# Side-chain replacements in a nanobody against a cupin domain-containing protein

The target is a cupin domain-containing protein from unclassified Candidatus Rokubacteria.

Target sequence: MKIRIRDHVAYLPDKLAKVALATTPRAQLDLYCVAPGQAQKPHTHADQDKVYVVLEGEGRVSLGAAEERLQAGEAVVAPAGTAHGLVNDGPAPLLVLVVVVPPPPHA

Starting nanobody, numbered sequentially along the chain: EVQLQASGGGLVQAGGSLRLSCAASGSFRYVGAWAWYRQSPGKERELVAKSAYGITKYADSVKGRFTISNDAAKNTVDLQMNSLKPEDTAVYYCNAAVLYKRGGRTVAEDVWGQGTQVTVSS

Predicted complex (target, then binder):
Amino acid sequence: MKIRIRDHVAYLPDKLAKVALATTPRAQLDLYCVAPGQAQKPHTHADQDKVYVVLEGEGRVSLGAAEERLQAGEAVVAPAGTAHGLVNDGPAPLLVLVVVVPPPPHA
Amino acid sequence: EVQLQASGGGLVQAGGSLRLSCAASGSFRYVGAWAWYRQSPGKERELVAKSAYGITKYADSVKGRFTISNDAAKNTVDLQMNSLKPEDTAVYYCNAAVLYKRGGRTVAEDVWGQGTQVTVSS
Repeated sequence: MKIRIRDHVAYLPDKLAKVALATTPRAQLDLYCVAPGQAQKPHTHADQDKVYVVLEGEGRVSLGAAEERLQAGEAVVAPAGTAHGLVNDGPAPLLVLVVVVPPPPHA
Repeated sequence: EVQLQASGGGLVQAGGSLRLSCAASGSFRYVGAWAWYRQSPGKERELVAKSAYGITKYADSVKGRFTISNDAAKNTVDLQMNSLKPEDTAVYYCNAAVLYKRGGRTVAEDVWGQGTQVTVSS
């Protein structure tokens, strides 16, 4: 199934938009649309790895105690059990492709 | 389903003004971005103006003459076009990115309105 990712870009006024793109039994694919000043607070997934791939813009990703600045074409992996978060502290929109492996369970 | 209805086109002399309007209706949670595009015969569709995340952007050819504005409560976007020139003649399309829920997940869709003709005579 081909996905034209740019057809799914949209923003929310008070928080980043996590736009669902696809889900299989083994992977969940989302687009994070992060307007200037929006953030995903640090959190931990006990049983999921998470991959952030920056498609447009620039942002700061926290991984445990470390922090990385990522721009378009750069990626980070947050292994299961690693605290991770994301912030757009710049003036332009930030688009991040996010893969969660495996998908979070129902419940 | 979501529909966009555009209005306000027509014929105007060079130097004149027009106001285009576009309204979203149907089942959706939020309009997350608005845009106006235009297309002249034989040319590619081009972005005219965009409004998203509290920021507006304009094509260089219309900057200072056109103003995009939206009303979140009414789910409408307008394009005020001043100091119109013959090269502004085109079919104008409104575009919106809409957010809604499906199966407990947020999805976004790109929606287009019908074109409205703007003709600027010299």

All structures and outcomes here are computed predictions, and none has been checked by experiment.

## Tryptophan in place of Gly32, valine in place of Leu99

The nanobody's Gly32, in CDR1, forms a backbone-to-backbone hydrogen bond with target Tyr11, while Leu99 in CDR3 rests against target Ala10 and Leu12. Together, the replacements are predicted to weaken binding greatly, and the candidate has no reliable docked position. An indole may not fit where the backbones meet, though the shorter valine could also contribute. The starting design remains the parent sequence.

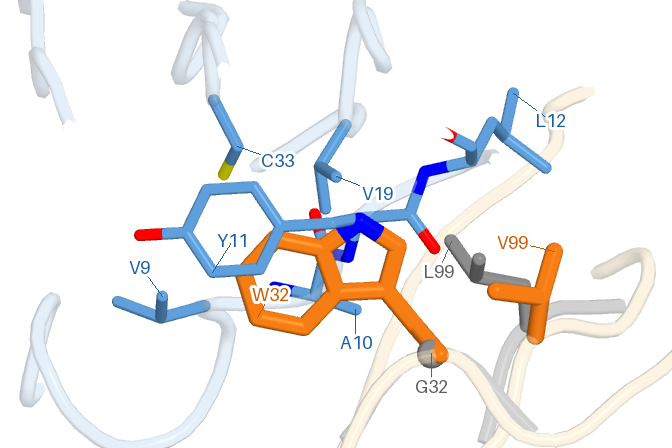
Tryptophan in place of Gly32 and valine in place of Leu99, overlaid on the earlier pose near target Ala10, Tyr11 and Leu12, with old side chains gray, new ones orange and target residues blue. In every panel, a dashed line is a polar contact in that particular model; a bond that most other predictions lack is treated as absent in the text.

## Lysine in place of Tyr53, tyrosine in place of Thr106

Tyr53 in CDR2 lies against target Tyr11, Ala35, Pro36 and Pro93. Thr106 in CDR3 pairs its backbone with target Ala20. Predicted affinity rises, and this candidate becomes the parent sequence.

Lys53 touches target Tyr11, Leu12, Pro13 and Ala35 and hydrogen-bonds to the Pro13 backbone. Tyr106 covers target Leu12 and pairs its backbone with both Lys18 and Ala20 of the target strand. The binder's Ile55 picks up the two prolines that Tyr53 contacted, while its Ala97 loses target Ala10 and its Ala108 loses target Val19 and a hydrogen bond to His8. The added hydrogen bonds and nonpolar cover plausibly outweigh those losses, but neither replacement can take sole credit.

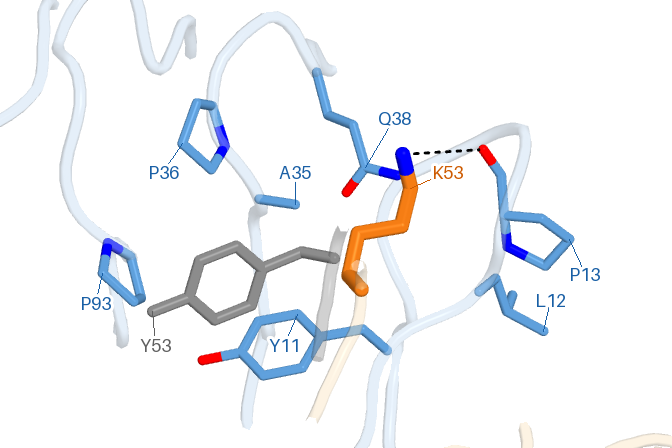
Lysine in place of Tyr53, with target Tyr11, Leu12, Pro13, Ala35, Pro36 and Pro93.

## Phenylalanine in place of Tyr30, tyrosine in place of Arg105

Tyr30 in CDR1 contacts target Leu12 and Pro13. Arg105 in CDR3 lies along target Lys18 and Ala20, hydrogen-bonds to Gln28 and forms a salt bridge with Asp30. This candidate is far inferior by the score and yields no trustworthy complex. Tyrosine cannot supply the positive charge that suits target Asp30, a likely cost, although the change at binder position 30 is not excluded.

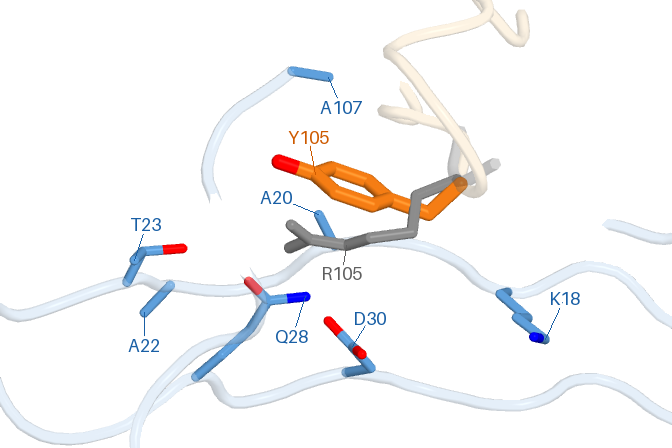
Tyrosine in place of Arg105, with target Lys18, Ala20, Gln28 and Asp30.

## Phenylalanine in place of Tyr30, tyrosine in place of Gly32

In the parent sequence, Tyr30 leans on target Leu12 and Pro13, and Gly32 bonds to the target's Tyr11 backbone. Predicted affinity falls steeply, leaving the binding mode uncertain. Adding an entire ring at position 32 seems more disruptive than removing a hydroxyl at 30, but the pair does not separate them.

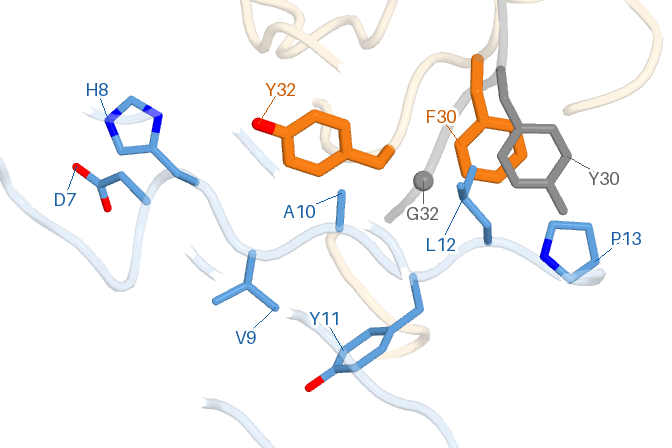
Tyrosine in place of Gly32 and phenylalanine in place of Tyr30, near target Ala10 through Pro13.

## Serine in place of Ala33, phenylalanine in place of Tyr106

The binder's Ala33 only grazes target Val9. Its Tyr106 contacts target Leu12 and the backbone of Lys18 and Ala20. The modelled interaction gets much weaker, with no dependable pose. The earlier contacts do not explain this, since phenylalanine retains both ring and backbone. Either the hydroxyl added at 33 or the one removed at 106 could matter.

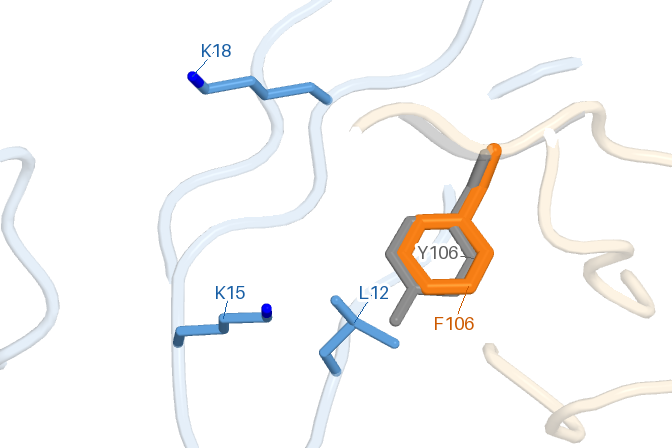
Phenylalanine in place of Tyr106, with target Leu12, Lys15 and Lys18.

## Methionine in place of Gly32

Here only the binder's Gly32, the backbone partner of target Tyr11, changes. Predicted affinity decreases sharply, and the nanobody cannot be placed with confidence. A replacement here is therefore damaging on its own. Even a flexible side chain may lack room, or the loop may need backbone angles that glycine adopts most easily.

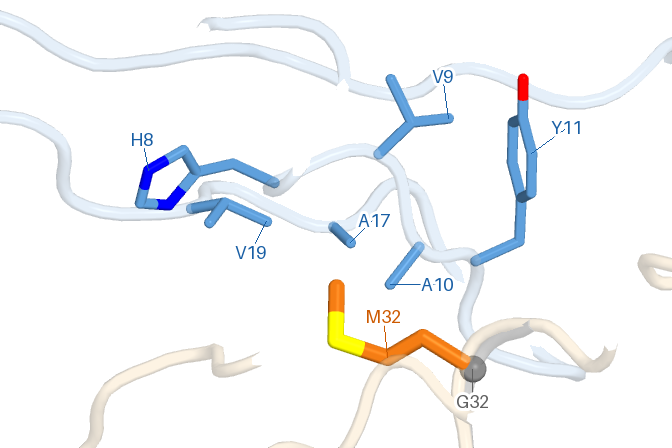
Methionine in place of Gly32, overlaid on the earlier pose near target Val9, Ala10 and Tyr11.

## Methionine in place of Tyr30, methionine in place of Ala108

Tyr30 meets target Leu12 and Pro13, and Ala108 in CDR3 sits against target His8. By the score, the candidate is greatly inferior, and no convincing pose emerges. A long side chain could crowd the space that alanine occupies, though losing the ring at binder position 30 may also count.

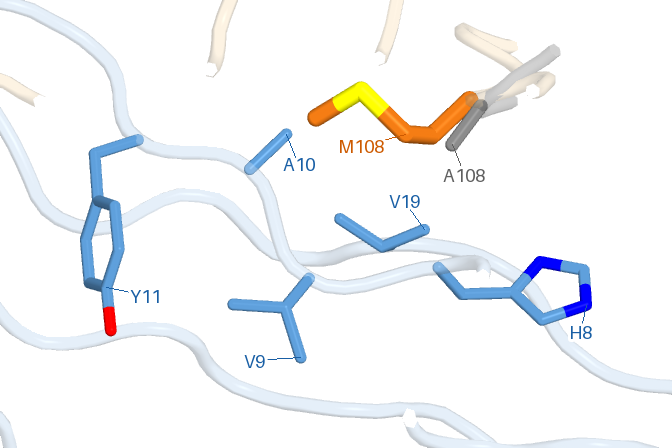
Methionine in place of Ala108, overlaid on the earlier pose near target His8, Val9 and Val19.

## Valine in place of Ala97

Ala97 in CDR3 makes only glancing contact with target Val9 and Ala10. This replacement is predicted to strengthen binding greatly and enters the parent sequence. Val97 fits against target His8 and Ala10. Its extra methyl groups probably fill a gap that alanine leaves, burying more surface with little flexibility to lose.

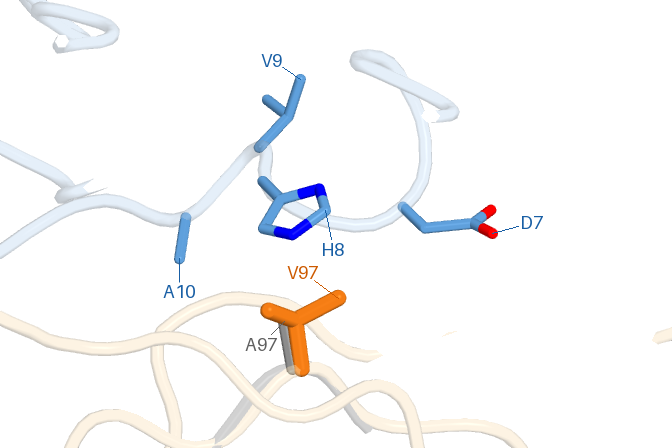
Valine in place of Ala97, with target Asp7, His8, Val9 and Ala10.

## Leucine in place of Tyr30

The binder's Tyr30 spans target Leu12 and Pro13. Predicted affinity is about unchanged, and the parent sequence keeps tyrosine. Leu30 retains target Leu12 but not Pro13, and the binder's Leu99 loses its own contact with Leu12. An aromatic ring seems dispensable here, which suggests that the accompanying replacements drove the earlier losses involving position 30, without proving it.

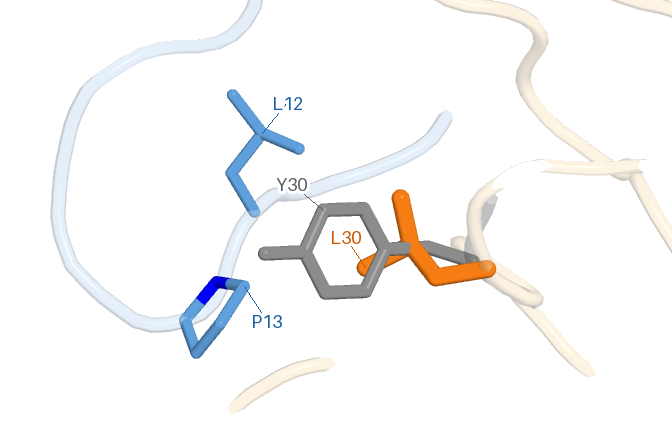
Leucine in place of Tyr30, with target Leu12 and Pro13.

## Phenylalanine in place of Gly32, tyrosine in place of Leu99

The nanobody's Gly32 pairs with target Tyr11, and its Leu99 covers the flanking Ala10 and Leu12. The modelled interaction becomes far weaker and the docking unreliable. Losing glycine could account for that by itself, so the result says little about tyrosine at 99.

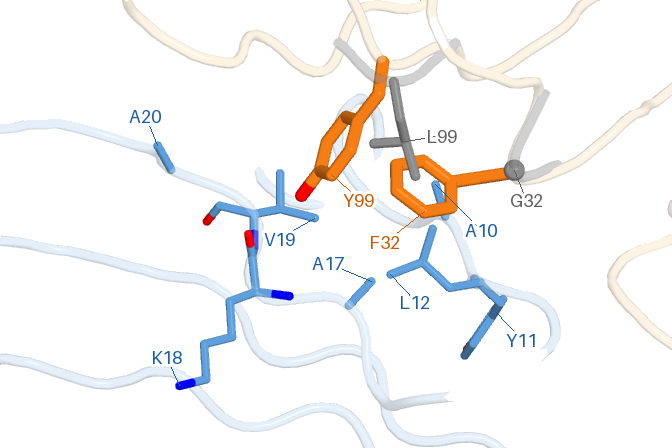
Tyrosine in place of Leu99 and phenylalanine in place of Gly32, overlaid on the earlier pose near target Ala10, Tyr11 and Leu12.

## Serine in place of Arg29, methionine in place of Ile55

Arg29 in CDR1 has no persistent target contact in the parent sequence, while Ile55 in CDR2 touches target Pro36 and Pro93. Predicted affinity increases, and both replacements are carried forward.

Ser29 also makes no lasting contact. Met55 keeps both prolines and reaches target Tyr11, so its longer, flexible chain may suit this nonpolar patch. Removing arginine could help too, since it lay near the like-charged target Lys15 in the starting design. Their contributions cannot be separated.

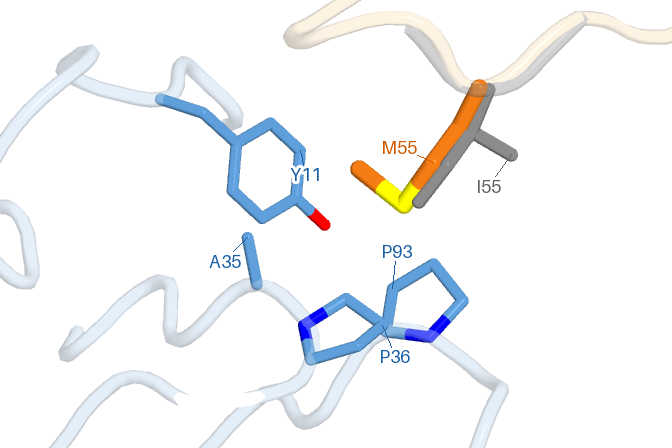
Methionine in place of Ile55, with target Tyr11, Ala35, Pro36 and Pro93.

## Tyrosine in place of Lys53, valine in place of Tyr106

The binder's Lys53 touches target Pro13 and Ala35 and hydrogen-bonds to the Pro13 backbone. Its Tyr106 covers target Leu12 while pairing with Lys18 and Ala20. These replacements are predicted to weaken binding and are dropped.

Tyr53 preserves lysine's contacts and adds target Leu12. Val106 keeps the backbone pairing but trades target Leu12 for Val19. Elsewhere, the binder's Tyr30 loses target Pro13, and its Lys101 is no longer near target Lys15. The missing ring at 106 is a plausible cause, though position 53 changes too.

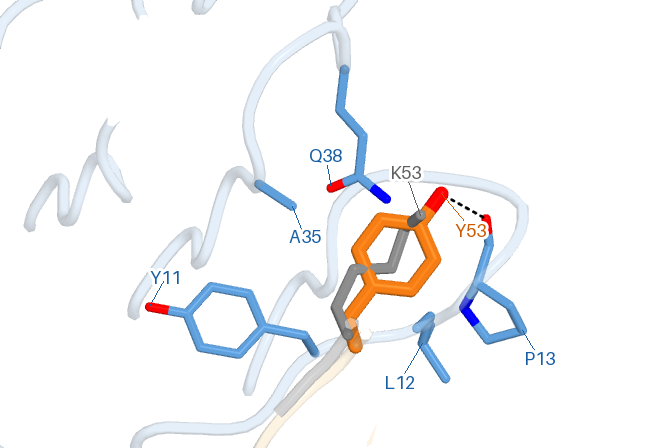
Tyrosine in place of Lys53, with target Tyr11, Leu12, Pro13 and Ala35.

## Isoleucine in place of Tyr106

This candidate alters only the binder's Tyr106, which contacts target Leu12, Lys18 and Ala20. Predicted affinity falls, so tyrosine stays. Ile106 retains the backbone bond to target Ala20 but loses both Leu12 and the bond to Lys18. The binder's Lys101 again separates from target Lys15, and any relief of repulsion is insufficient. Beta-branched residues seem too short to cover Leu12, although reach alone cannot explain the earlier phenylalanine candidate.

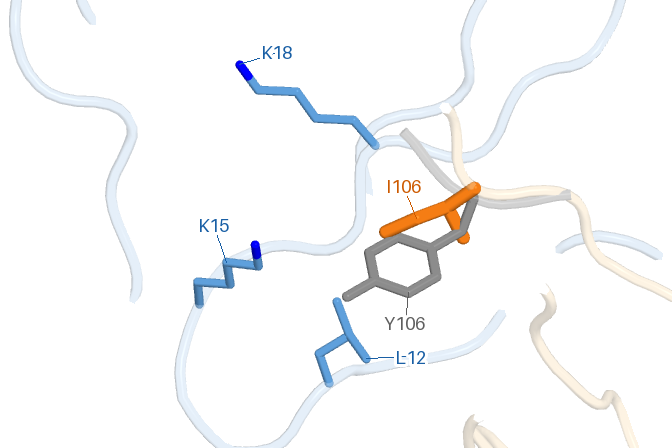
Isoleucine in place of Tyr106, with target Leu12, Lys15 and Lys18.

## Serine in place of Gly32

The binder's Gly32 contacts target Tyr11 through its backbone. With serine, the modelled interaction gets much weaker, and glycine is retained.

Ser32 touches target Ala10 and hydrogen-bonds to the Tyr11 backbone, but the original backbone-to-backbone bond is gone. The binder's Arg105 gains a hydrogen bond to target Thr23, while Ala52 and Met55 both lose target Tyr11, and Met55 also loses target Pro36. Even a small side chain apparently shifts the nanobody enough to loosen CDR2.

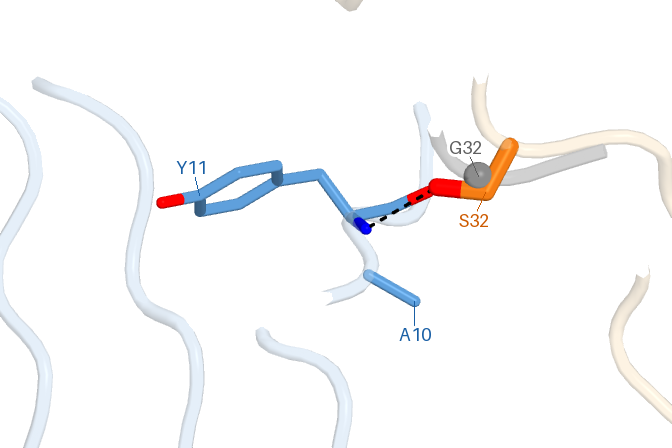
Serine in place of Gly32, with target Ala10 and Tyr11.

## Alanine in place of Gly32, alanine in place of Val97

The nanobody's Gly32 bonds to target Tyr11, and its Val97 fits against target His8 and Ala10. Predicted affinity decreases heavily, with no credible pose. Reversing the favorable valine replacement probably costs packing, and a methyl at 32 may add crowding. The shares are unknown.

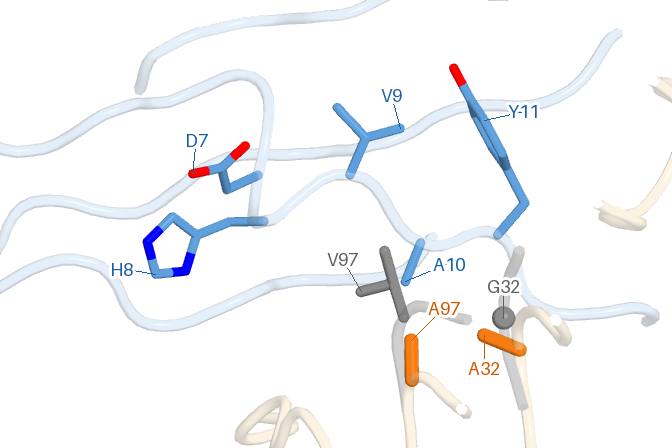
Alanine in place of Val97 and alanine in place of Gly32, near target His8, Ala10 and Tyr11.

## Arginine in place of Ala108

The binder's Ala108 rests on target His8, next in sequence to the acidic Asp7. The candidate is far inferior by the score, and its placement is uncertain. Together with the methionine candidate, this suggests that long side chains do not fit here, whatever attraction Asp7 might offer.

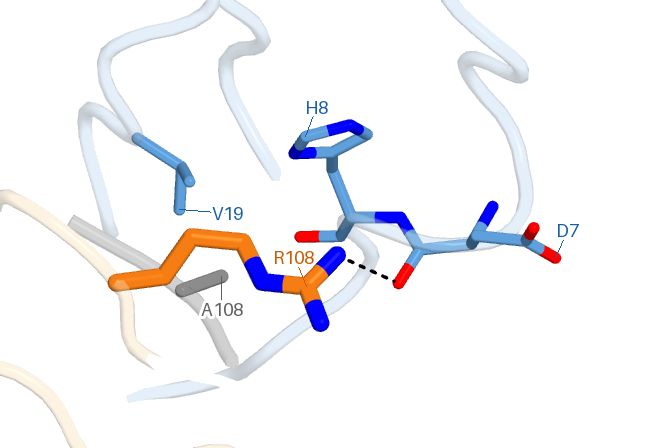
Arginine in place of Ala108, with target Asp7, His8 and Val19.

## Leucine in place of Met55, glutamate in place of Asp110

The binder's Met55 contacts target Tyr11, Pro36 and Pro93, and Asp110 in CDR3 sits near the like-charged target Asp7. Predicted affinity holds roughly level, and the parent sequence stands. Leu55 keeps the prolines but loses Tyr11, while Glu110 preserves the charge mismatch. Unless the effects cancel, reaching target Tyr11 from position 55 is not essential.

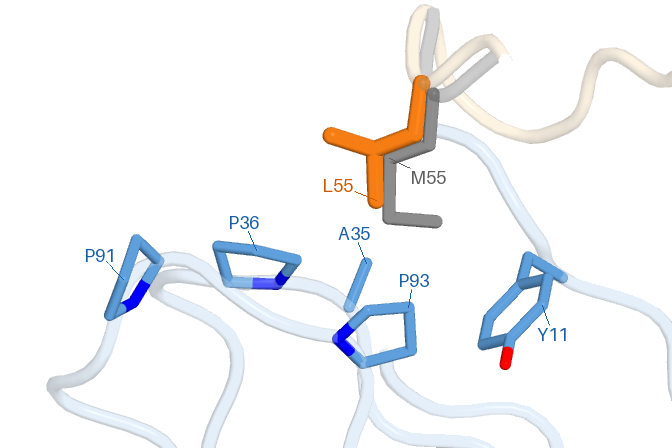
Leucine in place of Met55, with target Tyr11, Pro36 and Pro93.

## Alanine in place of Gly32, tyrosine in place of Arg105

The binder's Gly32 pairs with target Tyr11. Its Arg105 touches target Ala20, hydrogen-bonds to Gln28 and forms the salt bridge with Asp30. The pair is predicted to weaken binding severely, gives no reliable complex and is not kept. Disturbed backbone pairing or the lost salt bridge could each be responsible.

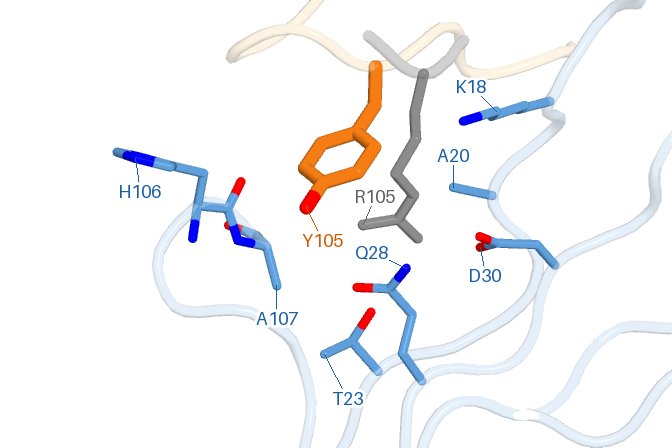
Tyrosine in place of Arg105, overlaid on the earlier pose near target Ala20, Gln28 and Asp30.

## The resulting nanobody

The best design carries serine in place of Arg29, lysine in place of Tyr53, methionine in place of Ile55, valine in place of Ala97 and tyrosine in place of Thr106. It is far superior to the starting design by the score, and its interface is predicted with confidence.

Final sequence: EVQLQASGGGLVQAGGSLRLSCAASGSFSYVGAWAWYRQSPGKERELVAKSAKGMTKYADSVKGRFTISNDAAKNTVDLQMNSLKPEDTAVYYCNAVVLYKRGGRYVAEDVWGQGTQVTVSS

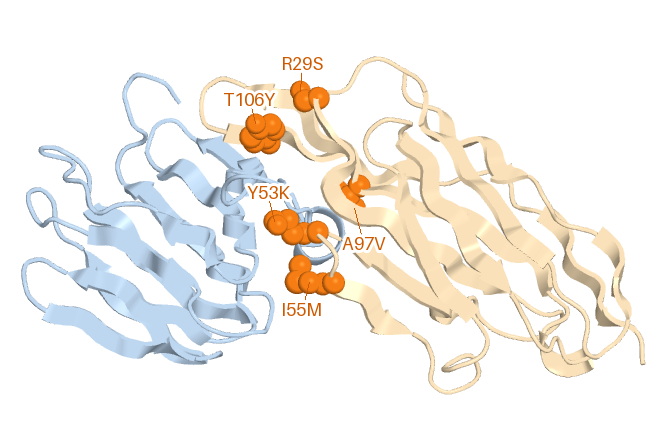
The whole final complex, with the target pale blue, the binder pale orange and side chains that differ from the start as orange spheres.

## What this target wants from a binder

The predictions favor close backbone pairing surrounded by well-sized nonpolar side chains. The clearest preferences in the binder are glycine at 32 against target Tyr11, valine over alanine at 97 against target His8 and Ala10, and a small alanine at 108 beside target His8. At binder position 106, they favor tyrosine, which covers target Leu12 while pairing with the Lys18 and Ala20 backbone.

Other binder positions rest on paired replacements or contacts alone. Arg105 complements target Gln28 and Asp30, Leu99 covers target Ala10 and Leu12, Ala52 meets target Tyr11, and Lys53 bonds to the target's Pro13 backbone. There appears to be more latitude at 30, where leucine matches tyrosine, and at 55, where methionine or leucine can cover target Pro36 and Pro93.

The predictions argue against any side chain at binder position 32, long ones at 108 and beta-branched ones at 106, and more tentatively against giving up Arg105. Like charges remain between binder Lys101 and target Lys15 and between binder Asp110 and target Asp7, but no candidate tests neutralizing or reversing either.